# Exploring a minibinder for a CotY/CotZ spore coat protein

The target is a CotY/CotZ family spore coat protein from Gracilibacillus.

Target sequence: MRWERKSCICNSMEKLLKEQKQLAGESYQFVCNPYGMDTIPFMLTNSHLCNFRVYGIDENECFSTLIFRIEDMDSDRCCAILTLLKAYDMDGCITDCIQDVYSIKKSDQRITVDLSCFCIITPLPPKFVNRPLPIIEPKY

Starting minibinder: GDEEEFDSPRNAQARRIAERMARKLEKAAKRVEGNPAEQEALVRRAAELDLHLSEPERRFLKIAARRTASSSLFQGLMERVNARVDERLQ

Folding the sequences together gives this model.
Amino acid sequence: MRWERKSCICNSMEKLLKEQKQLAGESYQFVCNPYGMDTIPFMLTNSHLCNFRVYGIDENECFSTLIFRIEDMDSDRCCAILTLLKAYDMDGCITDCIQDVYSIKKSDQRITVDLSCFCIITPLPPKFVNRPLPIIEPKY
Amino acid sequence: GDEEEFDSPRNAQARRIAERMARKLEKAAKRVEGNPAEQEALVRRAAELDLHLSEPERRFLKIAARRTASSSLFQGLMERVNARVDERLQ
């Protein structure tokens, strides 16, 4: 019974990992792809309807995030390796407010998670990853 | 009606981004008033920004730009931006 329920989240994450790999393959098929989309960012929500938040350190700066990239998974054990992603608003400031997220960048931090602890996967648009900040006004 | 739909969390996010972007573009438009070369540079940068906008963000930006229509200069610049975007989609 429990193993059968675990397959729901694991199965969904397997599909997300597969779609992420396909996204990277499409970029590889083009002669030049300046966006090089290779990431489907997502959030995880536990059974208490709380978003999974993790703190990390990137180049001596502490940050927290709700947003991850899957690197690999063990479907038999329902475990995954995730990279912590940093979310920035339109002004280039780190933000915890999902409604303000404009650009997403990878950090150097990875974690291992038991996917069976979660009940909701919320994907975000891949085009947010490495989205250039809007340079509307020149500095000078 | 057919003009109002359920406002999803993604639509709310897109609206916030678009409104902030419209205000930034209006401010920039005022700074380049009377300078055609700088106006053209602003139009090119804004058209490049469109490459990175989602469909809802693009839609809400057009709405926000019309609501900010306090100057004919800004409206004219946004029309030039939209023309470049349409040209690119060909």
């Amino acid at each position: 019974m429990r193993w059968e329920r675990k397959s729901c989240i694991c199965n969904s994450m397997e599909k997300l990992l597969k779609e992420q790999k396909q996204l990277a393959g499409e970029s590889y098929q083009f002669v030049c792809n300046p966006y090089g989309m290779d990431t489907i960012p997502f959030m995880l929500t536990n059974s208490h309807l709380c978003n999974f938040r993790v703190y990390g350190i990137d180049e001596n700066e502490c940050f927290s995030t709700l947003i991850f990239r899957i690197e690999d998974m063990d479907s038999d054990r329902c475990c995954a390796i995730l990279t912590l992603l940093k979310a920035y608003d339109m002004d280039g400031c780190i933000t915890d407010c999902i409604q303000d997220v404009y650009s997403i960048k990878k950090s150097d931090q990875r974690i291992t998670v038991d996917l069976s602890c979660f009940c909701i996967i919320t994907p975000l648009p891949p085009k947010f990853v490495n989205r250039p900040l809007p340079i509307i006004e020149p500095k000078y | 009606g057919d003009e109002e739909e359920f406002d999803s969390p993604r639509n709310a996010q897109a609206r916030r981004i678009a409104e902030r972007m419209a205000r930034k573009l209006e401010k920039a438009a005022k700074r380049v008033e009377g300078n055609p070369a700088e106006q053209e540079a602003l139009v090119r940068r804004a058209a490049e920004l469109d490459l990175h906008l989602s469909e809802p963000e693009r839609r809400f930006l057009k709405i926000a730009a019309r609501r900010t229509a306090s100057s004919s200069l800004f409206q004219g610049l946004m029309e030039r931006v939209n023309a470049r975007v349409d040209e690119r989609l060909q």

All structures and binding outcomes here come from computation, with nothing measured experimentally.

## Trial 1: Lysine in place of Gln13 and Arg16, glutamine in place of His52

In the binder's second helix, Gln13 hydrogen-bonds to the backbone of target Ile98 and Val101, and Arg16 pairs with target Asp100. His52, in the third helix, touches target Tyr35, Arg131 and Pro132.

The trio is expected to reduce affinity, so the starting sequence remains the working design. Both lysines preserve those polar links, but Gln52 retains only target Pro132, making it a plausible culprit.

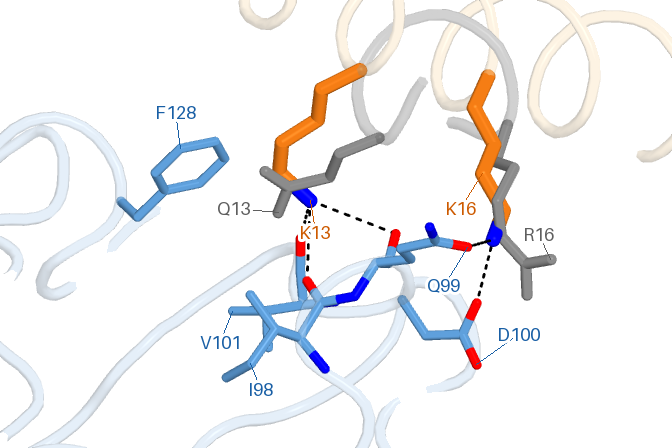
Lysines in place of Gln13 and Arg16 near target Gln99 and Asp100, with old side chains gray, new ones orange and target residues blue. Here and below, any dashes link polar atoms that lie close in one sampled model; the text follows the consensus of the predictions, so the two can differ.

## Trial 2: Glutamine in place of Arg10, valine in place of Ile17, tyrosine in place of Lys24

The binder's loop residue Arg10 rests on target Pro125. In the second helix, Ile17 meets target Tyr102, while Lys24 touches target Met90 and Ile136 and pairs with Asp91.

Affinity is expected to fall, and the substitutions are dropped. Val17 keeps its partner, Gln10 has none, and Tyr24 settles against target Pro134 and Ile136. The binder shifts, losing its salt bridges to Asp91 and Asp100, which may outweigh the new packing.

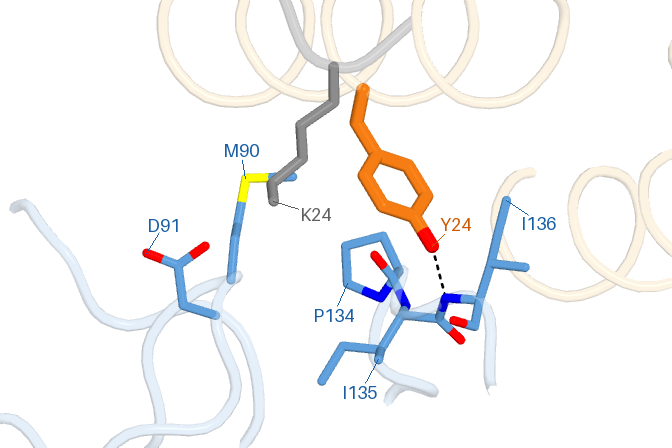
Tyrosine in place of Lys24, with target Met90, Asp91, Pro134 and Ile136.

## Trial 3: Glutamine in place of His52

Binder His52 lies against target Tyr35, Arg131 and Pro132, and its backbone hydrogen-bonds to Arg131.

Alone, this substitution is expected to reduce affinity and is not kept. Gln52 only grazes target Arg131, suggesting that a flat ring fills this spot better than a flexible amide. That could also account for the first trial's result.

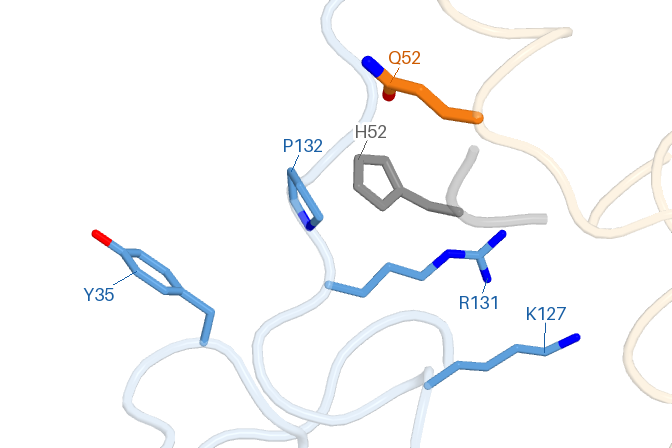
Glutamine in place of His52, with target Tyr35, Arg131 and Pro132.

## Trial 4: Proline in place of Arg10, tyrosine in place of Lys27, glutamine in place of Leu53

Binder Arg10 contacts target Pro125, and Lys27 brushes target Glu137. Leu53, in the loop after the third helix, lightly touches target Tyr102, Lys127 and Arg131.

This set is expected to reduce affinity sharply and is discarded. No reliable complex is predicted. Proline may constrain its loop, or glutamine may remove useful hydrophobic surface, but the effects cannot be separated.

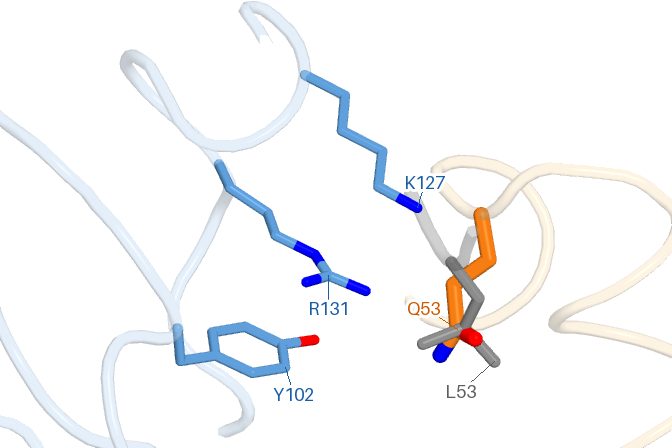
Glutamine in place of Leu53, with target Tyr102, Lys127 and Arg131.

## Trial 5: Tyrosine in place of Arg31, serine in place of Leu53, tryptophan in place of Glu57

Binder Arg31 forms a salt bridge with target Glu137, and Glu57, in the fourth helix, forms one with target Arg131. Leu53 sits beside that same arginine.

A large drop in affinity is expected, leaving the working design unchanged. The binder's placement becomes uncertain, perhaps because both charge pairs disappear while position 53 shrinks.

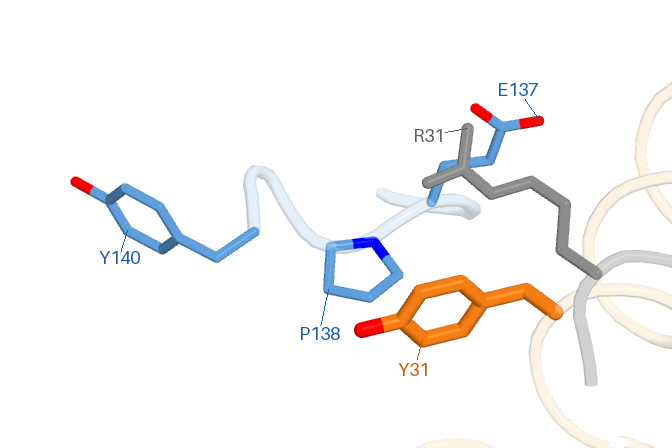
Tyrosine in place of Arg31, overlaid on the earlier pose near target Glu137, Pro138 and Tyr140.

## Trial 6: Asparagine in place of Arg16

Binder Arg16 leans on target Gln99 and pairs with Asp100.

Affinity is expected to stay about level, and arginine is retained. Asn16 hydrogen-bonds to target Asp100 and the Gln99 backbone, so neutral polar contacts can apparently substitute for this salt bridge.

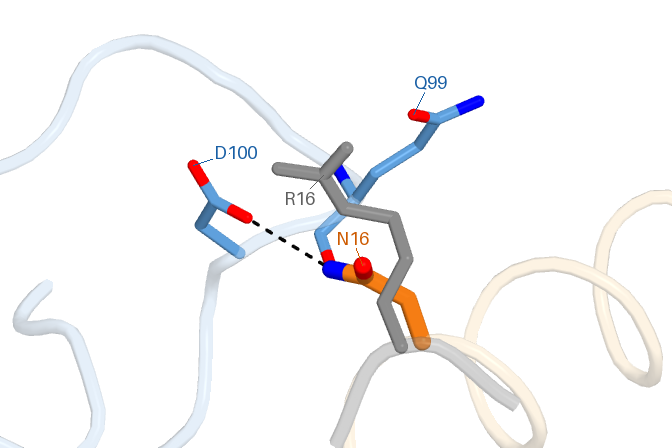
Asparagine in place of Arg16, with target Gln99 and Asp100.

## Trial 7: Arginine in place of Glu57

Binder Glu57 offers its negative charge to target Arg131.

Reversing that charge is expected to reduce affinity greatly, so glutamate stays. No dependable pose emerges, probably because the salt bridge is gone and positive groups would now face each other.

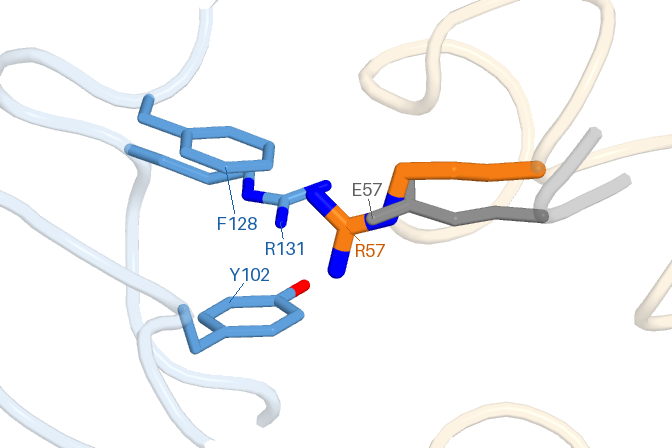
Arginine in place of Glu57, overlaid on the earlier pose near target Tyr102, Phe128 and Arg131.

## Trial 8: Phenylalanine in place of Leu51

Leu51, in the binder's third helix, hardly reaches target Tyr35.

Phenylalanine is expected to enhance affinity and joins the working design. It packs against Tyr35, and binder Met21 gains contact with target Pro134. The larger aromatic side chain likely closes a gap that leucine leaves open.

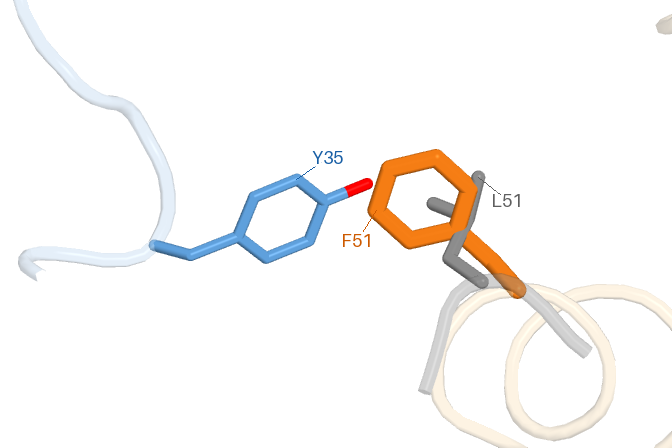
Phenylalanine in place of Leu51, beside target Tyr35.

## Trial 9: Lysine in place of Gln13, isoleucine in place of Thr68, aspartate in place of Gly76

Binder Gln13 now touches target Gln99 and Phe128 and hydrogen-bonds to the Val101 backbone. Thr68 and Gly76, in the fourth and fifth helices, have no lasting target contacts.

Together these substitutions are expected to enhance affinity greatly, and all are carried forward. Lys13 bonds to the backbone of target Ile98 and Val101, whose carbonyl oxygens would suit its positive amine. Binder Lys24 gains packing on target Pro134, and Ala28 on target Ile136. Ile68 and Asp76 stay off the interface but could influence the fold, so no single substitution can claim the gain.

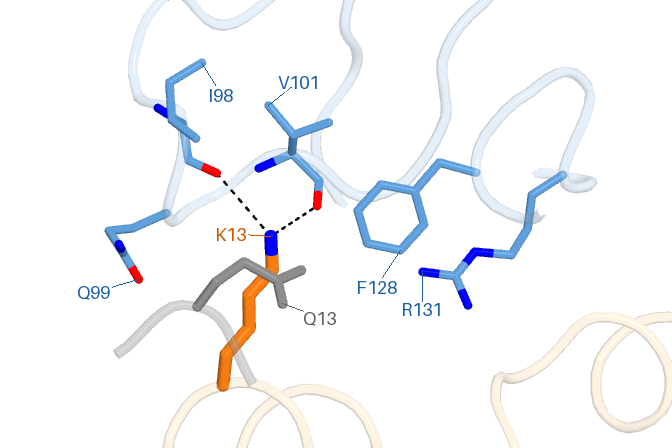
Lysine in place of Gln13, with target Ile98, Gln99, Val101 and Phe128.

## Trial 10: Glutamate in place of Leu49

Leu49, in the binder's third helix, nestles against target Pro132 and Pro134.

Glutamate is expected to reduce affinity substantially and is set aside. It keeps Pro134 and bonds to the target's Ile135 backbone, but loses Pro132. A hydrogen bond seems poor compensation for putting a charge against nonpolar proline rings.

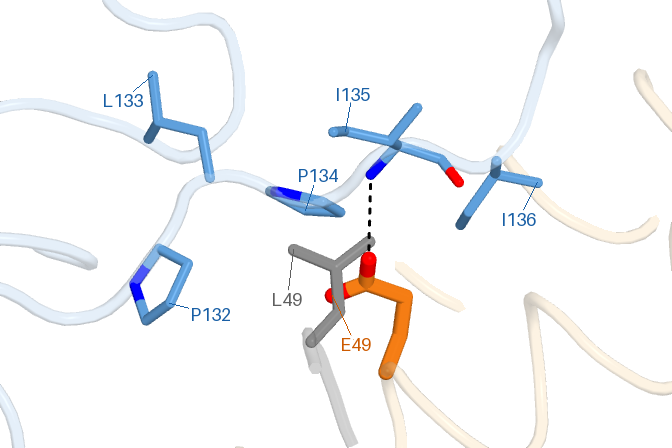
Glutamate in place of Leu49, along target Pro132 to Ile136.

## Trial 11: Alanine in place of Leu25, tyrosine in place of Leu49, histidine in place of Leu53

Binder Leu25 covers target Ile136, and Leu49 covers target Pro132 and Pro134. Leu53 now rests on target Tyr102, with its backbone bonded to Lys127.

The expected result is much weaker affinity, so the leucines remain. The complex cannot be modelled with confidence, possibly because several hydrophobic contacts change shape at once.

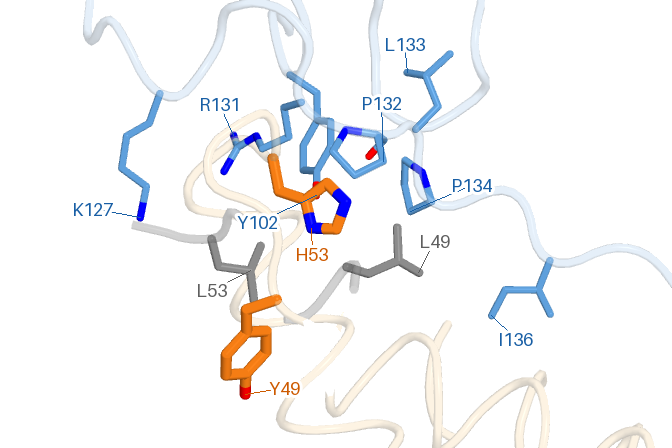
Tyrosine in place of Leu49 and histidine in place of Leu53, overlaid on the earlier pose near target Tyr102, Pro132 and Pro134.

## Trial 12: Tyrosine in place of Glu57

Binder Glu57 still pairs with target Arg131.

Tyrosine is expected to reduce affinity steeply and is not adopted. No trustworthy pose is found. Aromatic rings can stack on arginine, but that apparently cannot replace this salt bridge.

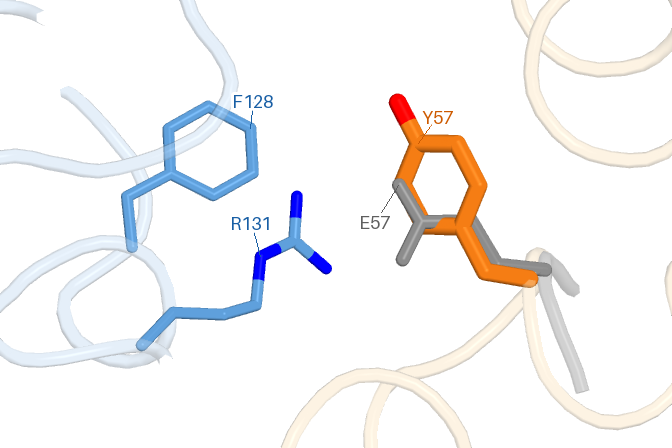
Tyrosine in place of Glu57, overlaid on the earlier pose near target Phe128 and Arg131.

## Trial 13: Aspartate in place of Glu57

Binder Glu57 reaches target Arg131 with a side chain one carbon longer than aspartate's.

Despite preserving the charge, this substitution is expected to reduce affinity heavily, and it is dropped. The pose is again uncertain, which suggests that reach matters as well as charge.

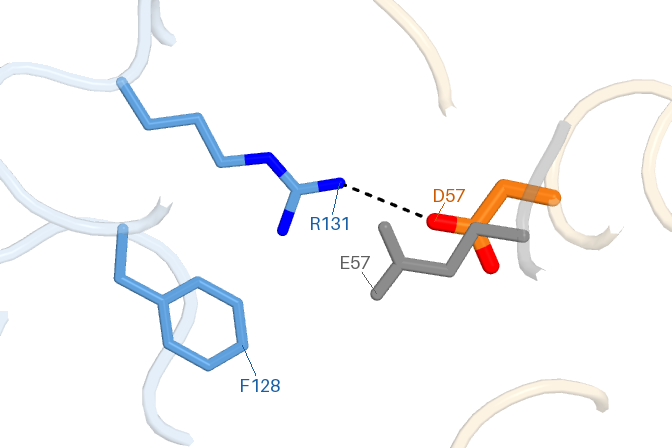
Aspartate in place of Glu57, with target Phe128 and Arg131.

## Trial 14: Proline in place of Leu49, glycine in place of Leu53, glutamine in place of Glu57

These binder residues contact the target's Pro132 and Pro134, Tyr102, and Arg131, respectively.

Affinity is expected to decline sharply, and the working design stands. No convincing complex forms in the prediction. Proline could disrupt the helix, glycine removes packing and glutamine lacks the charge, so any of them might be responsible.

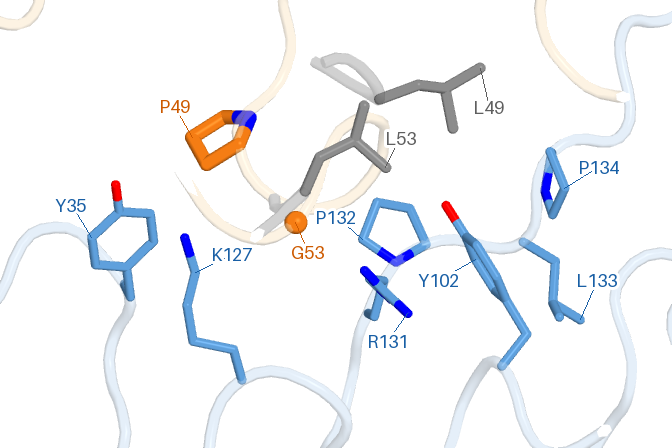
Proline in place of Leu49 and glycine in place of Leu53, overlaid on the earlier pose near target Tyr102, Pro132 and Pro134.

## Trial 15: Glutamate in place of Ile17, tryptophan in place of Arg31, lysine in place of Leu53

Binder Ile17 touches target Met90 and Tyr102, and Leu53 shares that tyrosine. Arg31 now bonds to the target's Ile136 backbone.

The combination is expected to reduce affinity severely and goes no further. Its pose is unresolved. Surrounding Tyr102 with charges instead of hydrophobic groups is a plausible cause, though tryptophan may contribute.

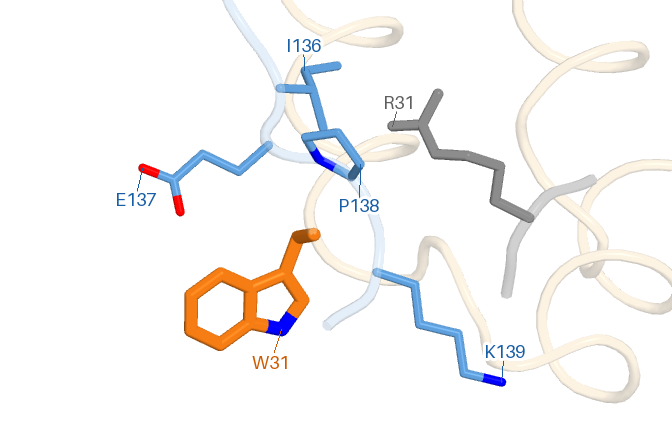
Tryptophan in place of Arg31, overlaid on the earlier pose along target Ile136 to Lys139.

## Trial 16: Histidine in place of Arg16

In the working design, Arg16 hydrogen-bonds to the backbone of target Gln99.

A large loss of affinity is expected, so arginine stays. His16 touches target Gln99 and bonds to Asp100, while binder Lys24 leaves target Pro134 and Ala28 leaves target Ile136. These rearrangements do not clearly explain so large a loss, particularly as asparagine is tolerated here in the starting design.

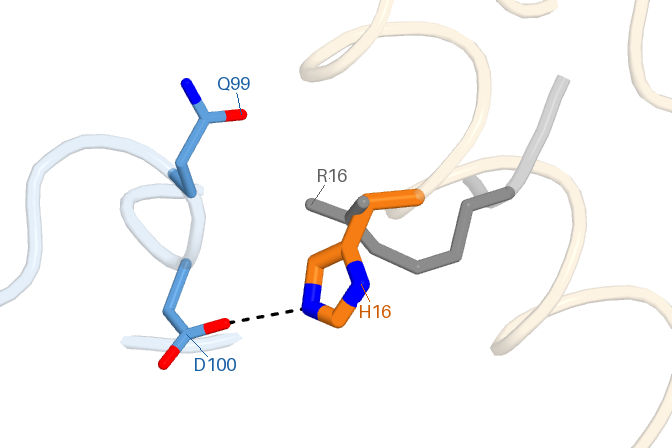
Histidine in place of Arg16, with target Gln99 and Asp100.

## Trial 17: Asparagine in place of Arg31

Arg31, in the binder's second helix, bonds to the backbone of target Ile136.

This substitution is expected to leave affinity essentially unchanged and is not carried forward. Asn31 finds no steady partner, and binder Glu38 loses its salt bridge to target Lys139. These links therefore seem dispensable.

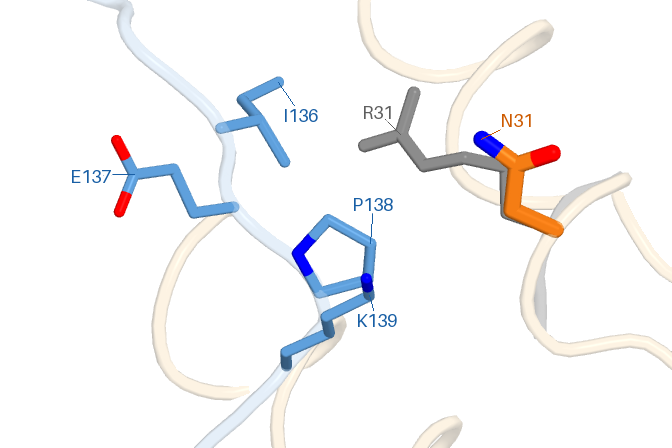
Asparagine in place of Arg31, along target Ile136 to Lys139.

## Trial 18: Arginine in place of Glu57, in the updated design

Binder Glu57 retains its salt bridge to target Arg131, now in a design carrying the substitutions from trials 8 and 9.

Arginine is again expected to reduce affinity drastically and is rejected. With no reliable pose, the gains elsewhere appear unable to offset losing this charge pair.

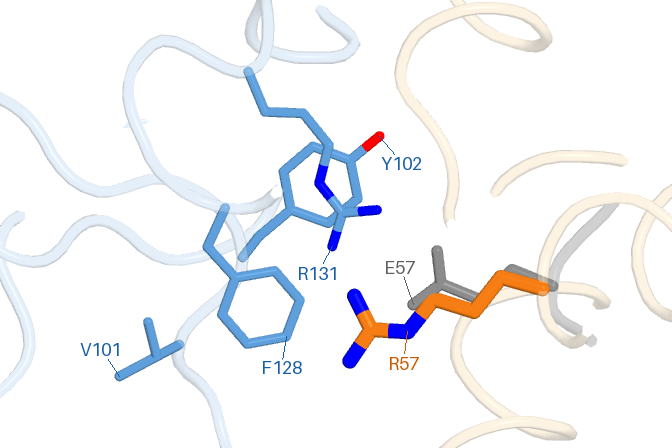
Arginine in place of Glu57, overlaid on the earlier pose near target Tyr102, Phe128 and Arg131.

## What this target wants from a binder

The best design comes from trial 9 and carries Lys13, Phe51, Ile68 and Asp76. Its modelled interface is confident, and its expected affinity is far above that of the starting design.

Final sequence: GDEEEFDSPRNAKARRIAERMARKLEKAAKRVEGNPAEQEALVRRAAELDFHLSEPERRFLKIAARRIASSSLFQDLMERVNARVDERLQ

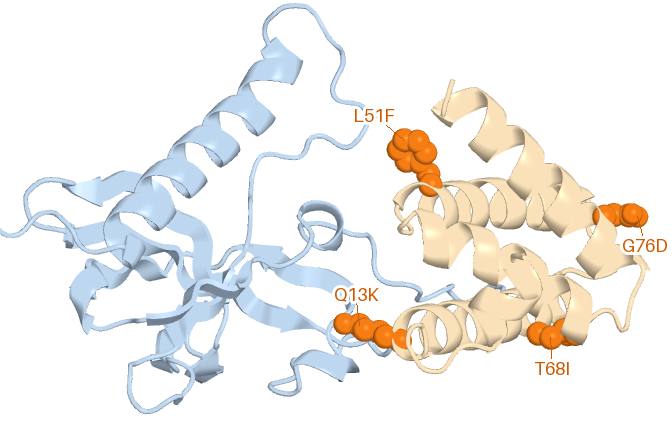
The final complex, with the target pale blue, the binder pale orange and the changed side chains as orange spheres.

The predictions favor glutamate at binder position 57, facing target Arg131, where even aspartate fares badly. They also favor leucine at 49 against the target's prolines, phenylalanine at 51 against target Tyr35, and histidine over glutamine at 52.

Hydrophobic Ile17, Leu25 and Leu53 look worth keeping against target Met90, Tyr102 and Ile136, although they are changed only in combinations. Lys13, facing the target's backbone, is supported as a package with Ile68 and Asp76.

Binder positions 16 and 31 can each accept asparagine with little predicted effect. The predictions argue against histidine at 16, a negative charge at 49, and any of the tested replacements for Glu57.